# A minibinder against a TACK group RNA 2',3'-cyclic phosphodiesterase

An arginine on a strand of the target, an RNA 2',3'-cyclic phosphodiesterase from the TACK group, sat in an unusual knot of charges, facing a glutamate, an aspartate and a lysine of the 63-residue starting binder. All structures and binding effects described here were computed; none was measured.

Target sequence: MSRESLIRCFIAIDVDDPLIVSKLVEVQRGLQTQGSKLKLVEPENLHLTLFFLGEQPPSVVERVKGVLSELSFSPFTLKLKGIGAFPSIDRPRVIWVGISEGFEHVREIYSHLRPKLLSIPLRLESESRFEPHVTLARVKFSGYALRKTLSSLREVEIGFQEVKSIRLKKSTLTPRGPIYETIYEARCEGEA

Starting binder: MAKLTPEERKEAVRLIRLYQKWWEEGDPGAMSMSDLRRLAELLKKHGDDPLTDAAMSRFLRSQ

The predicted pose of the binder on its target:
């Protein structure tokens, strides 16, 4: 007897430009300070999530691929700038890098995909709650040194990430954290 | 006296469990910034201010 395997998946823009990744890794190293406990996002896992879909049967995943196969968009650029924290830099639980330019393109793609995804039996978060960001670390507890470091990084310039693909990612959990695989890729128009 | 409605208490329990899963697994968007903000609001309304393991444990024990 076999059991149906669920696929834990999400739709994302990968942050994979080597120069951008290198700078974000430097930021991440600086966050590891005395008196704090963090889990860093692995360099190969850096991304901006559009939709977290959770665990889905393969039939639903194929319908999601269908929606993405119809997506058409022009390539664009995201400017990554500033390190922030939620709820605040004084009480950090999530540490992220901000998007200072190009967000309007992300929102356009999000708004285009969302109604199409709702035609699939998926539960999606309310559109008003969409807050795109690139997570760098999760924080268990923080000390003074971490909070001081975050204050110093509020305006740091990271650089420009070109966006040429919207990807469906599969997440496999391991003791060392999630491993992501691209299981579908919607490429921009005019890719040379 | 509890300050949360029954619906709010159920929402808070769900969000605490989601937070704990998210911390362990690290999946992107499994717990959004909006979810974290909502959980912080519910914990504060209940009488806990910081979004901490201790605050979440206190809440669960009070249910």
């Amino acid at each position: 007897m076999s059991r149906e395997s669920l696929i834990r998946c999400f739709i994302a823009i990968d942050v994979d430009d080597p120069l951008i990744v290198s700078k974000l890794v430097e930021v991440q190293r600086g966050l590891q300070t005395q008196g704090s406990k963090l889990k860093l996002v692995e360099p190969e896992n850096l991304h901006l999530t559009l939709f977290f879909l959770g665990e889905q049967p393969p039939s639903v995943v194929e319908r999601v691929k269908g929606v993405l196969s119809e997506l058409s968009f022009s390539p664009f650029t995201l400017k990554l700038k500033g390190i922030g924290a939620f709820p605040s830099i004084d009480r950090p639980r999530v540490i992220w890098v901000g998007i200072s330019e190009g967000f309007e393109h992300v929102r356009e793609i999000y708004s285009h995909l969302r109604p199409k995804l709702l035609s699939i039996p998926l539960r999606l978060e309310s559109e008003s709650r969409f807050e795109p960001h690139v997570t760098l670390a999760r924080v268990k507890f923080s000390g003074y040194a971490l909070r001081k470091t975050l204050s110093s990084l509020r305006e740091v310039e990271i650089g420009f990430q070109e966006v040429k693909s919207i990807r469906l990612k599969k997440s496999t959990l391991t003791p060392r954290g999630p491993i992501y695989e691209t299981i579908y890729e919607a490429r921009c128009e005019g890719e040379a | 006296m509890a300050k949360l409605t029954p619906e709010e208490r159920k929402e808070a329990v769900r969000l605490i469990r989601l937070y704990q899963k998210w911390w362990e697994e690290g999946d992107p968007g499994a717990m959004s910034m909006s979810d974290l903000r909502r959980l912080a609001e519910l914990l504060k309304k209940h009488g806990d201010d910081p979004l901490t393991d201790a605050a979440m444990s206190r809440f669960l024990r009070s249910q």

That arginine was target Arg8. The binder approached with the end of helix 1, a central loop, helix 2 and a second loop leading into helix 3. Each design was made from the incumbent, the best design up to that point, and edits always refer to binder residues.

## The central loop and its flanks

The first design combined Glu24Trp, Asp27Glu, Gly29Phe and Ala30Leu. Glu24 had formed a salt bridge with target Lys39, while Asp27 had paired with target Arg8 and hydrogen-bonded to Ser171. Asp27 and Ala30 had rested on target Phe52, which Gly29 only grazed. The calculation disfavored the set and found no reliable pose. The larger side chains may have crowded the loop.

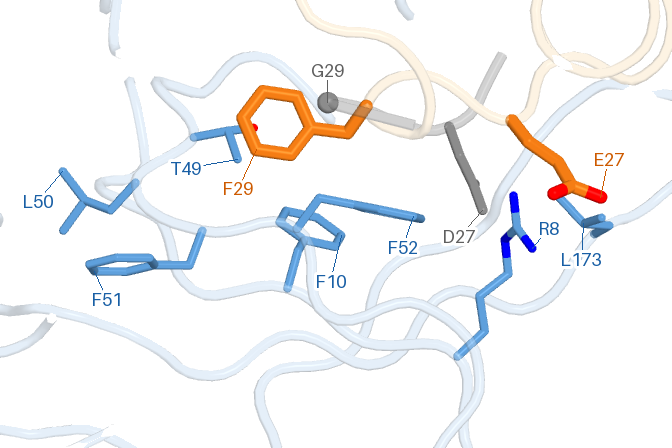
Gly29Phe and Asp27Glu are overlaid on the earlier pose near target Arg8, Phe10 and Phe52, with old side chains gray, new ones orange and target residues blue. The close-ups each come from a single predicted structure, whose polar contacts are dashed; the text goes by what most predictions agree on, which may be fewer bonds.

Next came Trp23Tyr, Gly26Ile, Ser34Trp and Arg37Tyr. Trp23 had lain against target Lys39, Arg138, Val139 and Lys140, and Gly26 had brushed target Arg138, Pro178 and Tyr180. Ser34 had met target Arg129, and Arg37 had engaged target Phe86 and Glu131. These edits were predicted to be very harmful. With no dependable pose, the cause could not be traced.

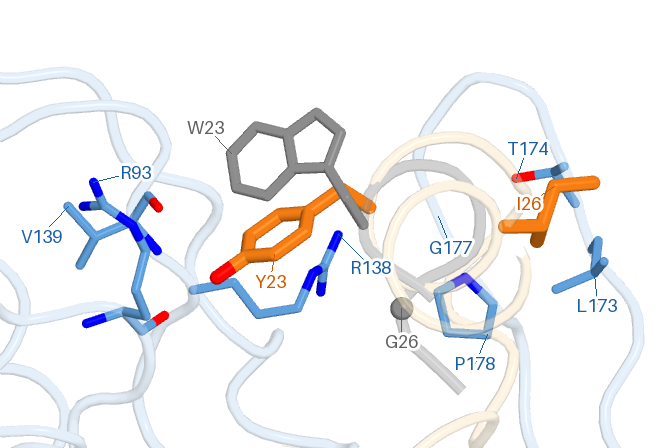
Trp23Tyr and Gly26Ile are laid onto the earlier pose beside target Arg138, Val139 and Pro178.

Pro28Ser and Ala30Met replaced a proline nestled against target Phe10, His47 and Tyr180, and the alanine on target Phe52. The calculation favored the pair, and both edits entered the incumbent. Ser28 touched target Thr135, and Met30 stayed on Phe52. Binder Asp27 gained a hydrogen bond to target Tyr180, although Glu24 lost its salt bridge. A more flexible loop or a longer nonpolar chain against the aromatic ring could explain the gain.

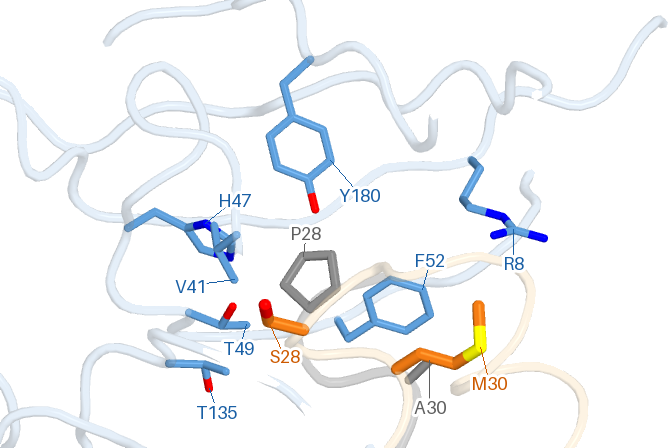
Pro28Ser and Ala30Met appear with target His47, Phe52, Thr135 and Tyr180.

## Helix 1 and nearby charges

Another design carried Tyr19Phe, Trp23Lys, Glu24Ala and Glu25Asp. Tyr19 and Glu24 had only skimmed target Arg93 and Lys39, respectively. Trp23 had covered the patch around target Arg138, and Glu25 had reached target Arg8 and Leu173. The combination was strongly disfavored. Phe19 still skimmed Arg93, Ala24 had no steady partner, and Asp25 kept only the salt bridge. Lys23 lost the tryptophan's contacts and sat near target Arg93, suggesting that a positive charge suited this basic surface poorly.

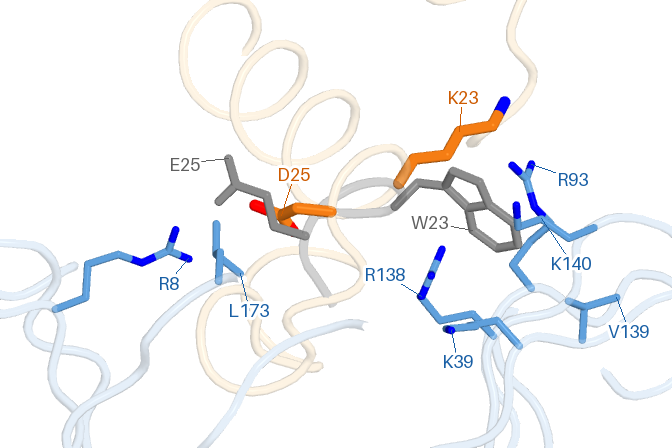
Trp23Lys and Glu25Asp are shown among target Arg8, Lys39, Arg93 and Arg138.

Lys21Leu and Asp35Ala each removed a charge lying near a like charge, target Arg8 and Glu125 respectively. Together they were predicted to be very harmful. Leu21 made no lasting contact, and Ala35 hardly reached Glu125. Binder Trp23 also slipped off target Lys39. Relieving repulsion would ordinarily help, so the contacts did not readily explain so large a loss.

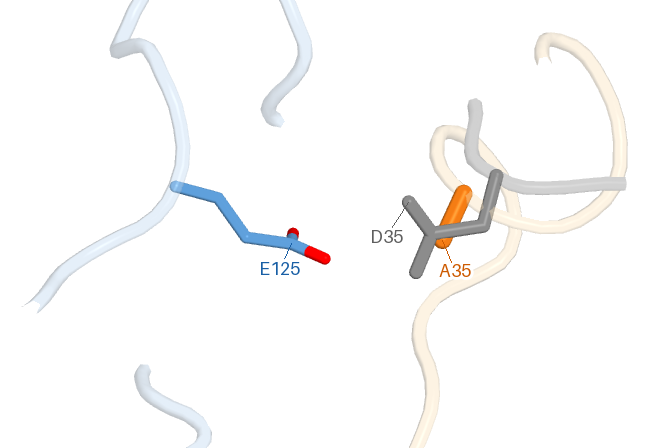
Asp35Ala is shown beside target Glu125.

## Around target His47 and Phe52

In the design with Glu24Leu and Gly29Asp, both old residues had made only glancing contacts, Glu24 with target Lys39 and Gly29 with target Thr49 and Phe52. It was disfavored by the calculation. Leu24 found no partner, while Asp29 hydrogen-bonded to target His47 and Thr49 and pressed against Phe10 and Phe52. Burying a carboxylate, or giving up glycine's backbone freedom, may have cost more than those bonds returned.

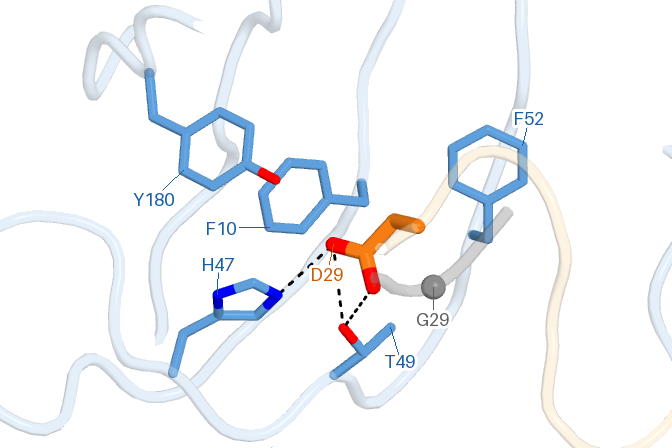
Gly29Asp is drawn with target Phe10, His47, Thr49 and Phe52.

Trp23Met, Ser28Thr, Asp48Val and Pro50Ser followed. Trp23 had covered the target's Arg138 patch, Ser28 had touched target Thr135, and Pro50 had leaned on target Arg91; Asp48 had no steady contact. The set was predicted to be harmless but no better, so the incumbent stayed. Met23 kept the patch apart from Lys39, and Thr28 hydrogen-bonded to target His47, Arg8 and Tyr180. Val48 and Ser50 stood clear, and the binder lost the Glu25 salt bridge and packing against target Phe52. Gains and losses plausibly cancelled.

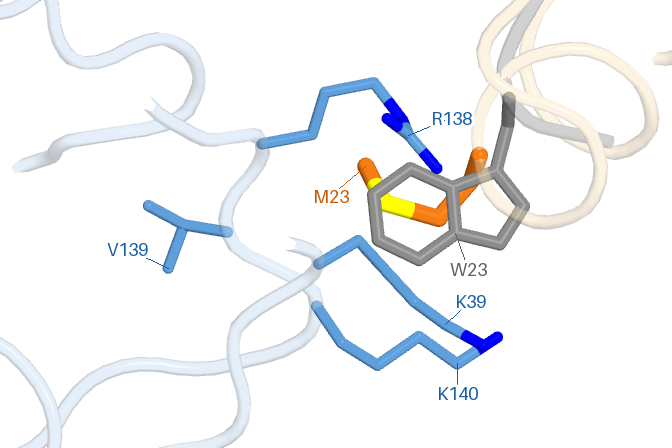
Trp23Met appears against target Lys39, Arg138, Val139 and Lys140.

Ser28Trp and Met30Tyr put aromatic rings where the loop had touched target Thr135 and Phe52. The calculation strongly disfavored them. Trp28 spread across a broad target surface including Lys39, Val41, Arg138 and Tyr180, while Tyr30 left Phe52 for target Arg8 and Gly54. Despite the wider contact, the bulk probably pushed the loop out of its preferred fit.

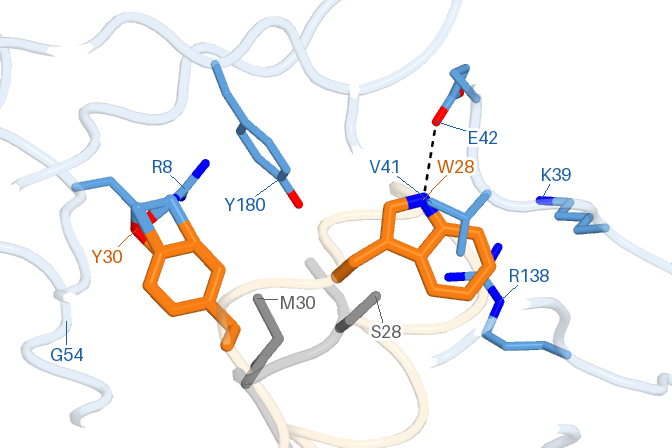
Ser28Trp and Met30Tyr are shown with target Arg8, Val41, Gly54 and Tyr180.

## Between target Arg8, Arg93 and Arg138

Tyr19Phe was then paired with Lys21His. The tyrosine had grazed target Arg93, and the lysine had stood near target Arg8. This pair was predicted to be very harmful. Both new residues touched the target only lightly, and the central loop traded packing on target Phe52 for backbone bonds to Tyr180. These changes left the size of the penalty unexplained.

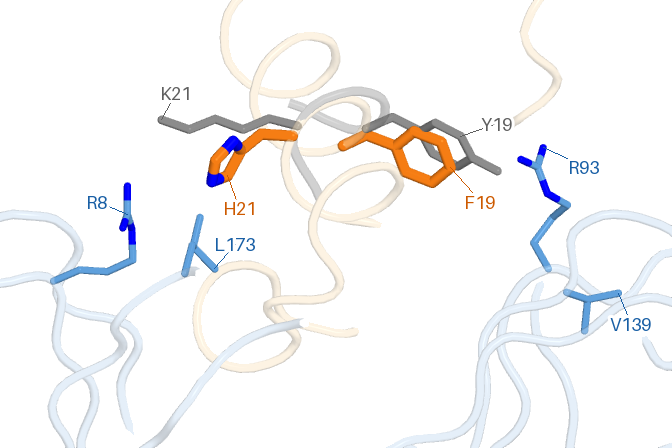
Lys21His and Tyr19Phe appear near target Arg8, Arg93 and Leu173.

Gly26Tyr and Leu36Met altered the glycine beside target Arg138, Pro178 and Tyr180, and a helix 2 leucine resting on target Phe86. The design was heavily disfavored. Tyr26 lay against Arg138, and Met36 kept Phe86 while reaching target Val94. Since packing survived, one possibility is that the turn out of helix 1 needed glycine's flexibility.

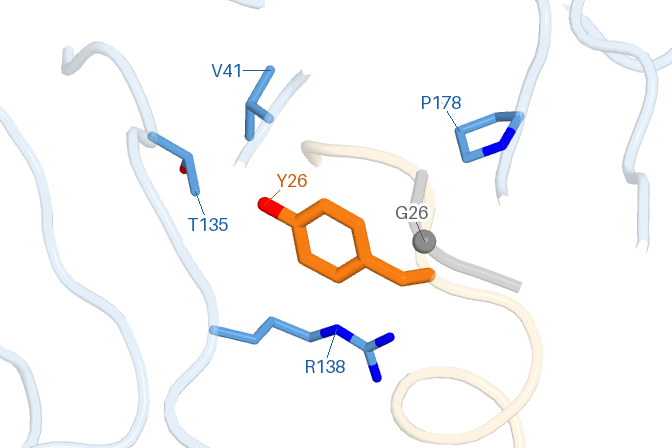
Gly26Tyr is drawn among target Val41, Thr135, Arg138 and Pro178.

Trp22Phe and Pro50Asn changed residues that had rested on target Val94 and Arg138, and on target Arg91, respectively. The edits were predicted to be harmful. Asn50 added a hydrogen bond to Arg91, but Phe22 held only Arg138. Its smaller ring may have been unable to span the gap to Val94.

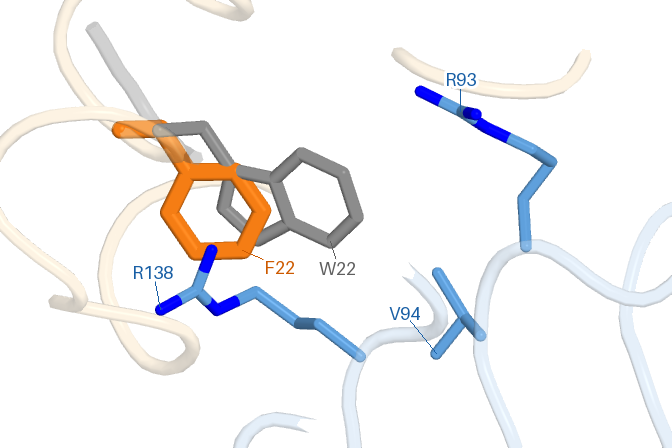
Trp22Phe is shown with target Arg93, Val94 and Arg138.

Glu25Asn, Gly26Trp, Asp27Trp and Asp53Leu came together. Glu25 and Asp27 had formed salt bridges with target Arg8, Asp53 in helix 3 had paired with target Lys140, and Gly26 had skirted target Pro178. The calculation strongly disfavored this design and could not place it with confidence. Lost charge pairing and added bulk were both likely causes.

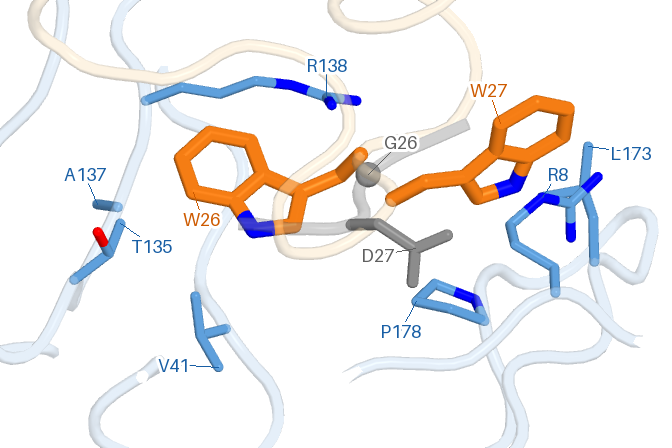
Asp27Trp and Gly26Trp are overlaid on the earlier pose near target Arg8, Arg138 and Leu173.

Glu25Asp shortened the acid contacting target Arg8 and Leu173, while Ser34Met lengthened the residue against target Arg129. The pair was disfavored. Both kept their partners, so the contacts offered no explanation, although aspartate's lower helix propensity may have mattered.

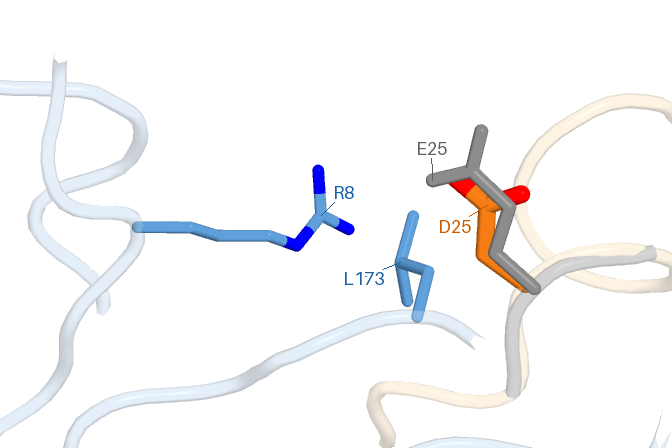
Glu25Asp appears beside target Arg8 and Leu173.

## The two loops and their neighbors

Tyr19Phe returned with Asp49Asn, Pro50Ser and Thr52Ser in the second loop. Binder Tyr19 and Thr52 had brushed target Arg93, Pro50 had leaned on target Arg91, and Asp49 had no steady contact in the incumbent. The edits were predicted to be helpful, and all were carried forward. Phe19 now settled against Arg93, which Ser52 still only brushed. Asn49 made a backbone hydrogen bond to Arg91, Ser50 stayed against it, and binder Leu51 gained packing on target Phe86 and Arg93. A better-seated loop was a plausible cause, but no single edit could be credited.

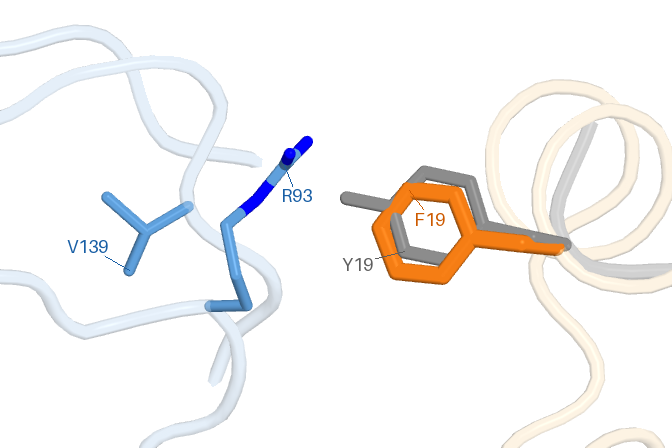
Tyr19Phe is drawn with target Arg93 and Val139.

The new incumbent received Trp22Glu, Asp27Gln, Gly29Glu and Leu36Val. Trp22 and Leu36 had shared target Val94, Asp27 had bonded to target Arg8, Ser171 and Tyr180, and Gly29 had grazed target Thr49 and Phe52. The result was strongly disfavored, with no trustworthy pose. Nonpolar packing and the aspartate's polar network were probably disrupted together.

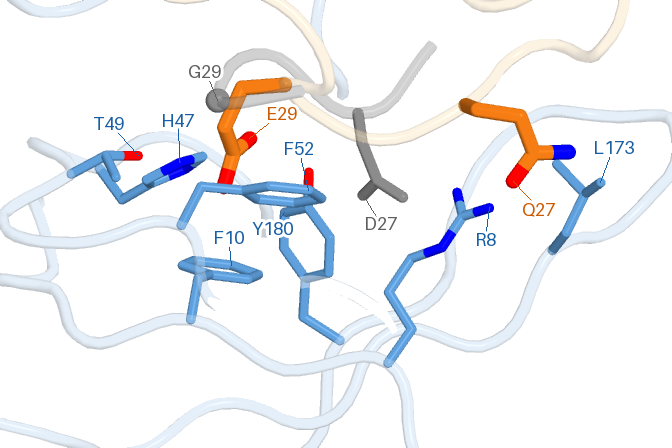
Asp27Gln and Gly29Glu are laid onto the earlier pose among target Arg8, His47, Phe52 and Tyr180.

Lys21Glu reversed the charge near target Arg8, and Gly29Asn added a side chain beside target Thr49 and Phe52. They were predicted to be harmful. Glu21 made no steady contact, and binder Glu25 lost its bridge to Arg8. Asn29 hydrogen-bonded to target His47 and Thr49 much as aspartate had, suggesting that any cost at this position came from replacing glycine and not from charge alone.

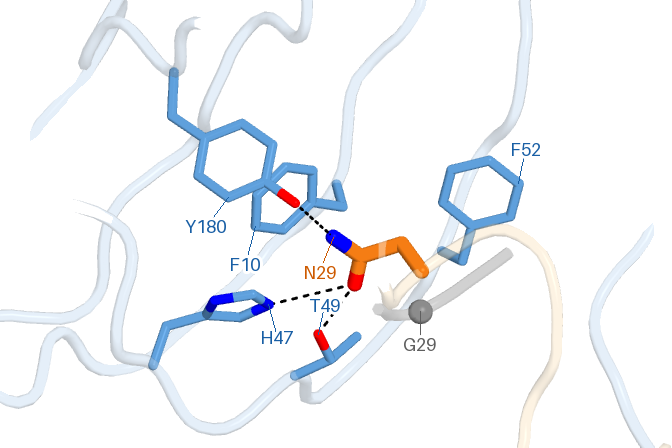
Gly29Asn is shown with target Phe10, His47, Thr49 and Phe52.

## The whole interface

The best design carried Tyr19Phe, Pro28Ser, Ala30Met, Asp49Asn, Pro50Ser and Thr52Ser. The calculation strongly favored it over the start and modelled its interface with confidence.

Final binder: MAKLTPEERKEAVRLIRLFQKWWEEGDSGMMSMSDLRRLAELLKKHGDNSLSDAAMSRFLRSQ

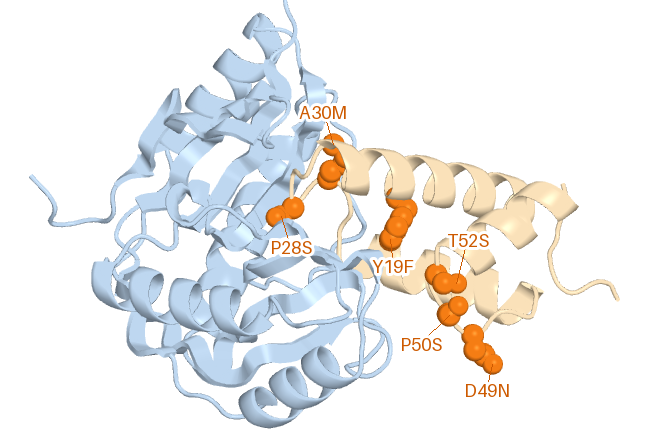
The final complex shows the target in pale blue and the binder in pale orange, with side chains that differ from the start as orange spheres.

Because edits always came in groups, preferences at single positions remained inferences. The predictions favored a binder that met the target's basic residues with acids: Glu25 and Asp27 at target Arg8, and Asp53 at target Arg93 and Lys140. They also favored large nonpolar side chains at binder positions 22 and 23, against target Val94 and the Arg138 strand. Tryptophan served at both, and methionine was tolerated at 23 in one combination.

In the central loop, the favored pattern was glycine at 26 and 29, a small hydroxyl side chain at 28, and methionine at 30 against target Phe52. Binder Met33, Leu36 and Leu51 supplied nonpolar cover for target Phe86, Arg37 paired with target Glu131, and Phe19 and the second loop engaged target Arg93 and Arg91.

The predictions argued against aromatic bulk in the central loop, a positive charge at binder position 23, and replacing binder Lys21 merely because it lay near an arginine. Extra contacts alone were a poor guide to predicted binding.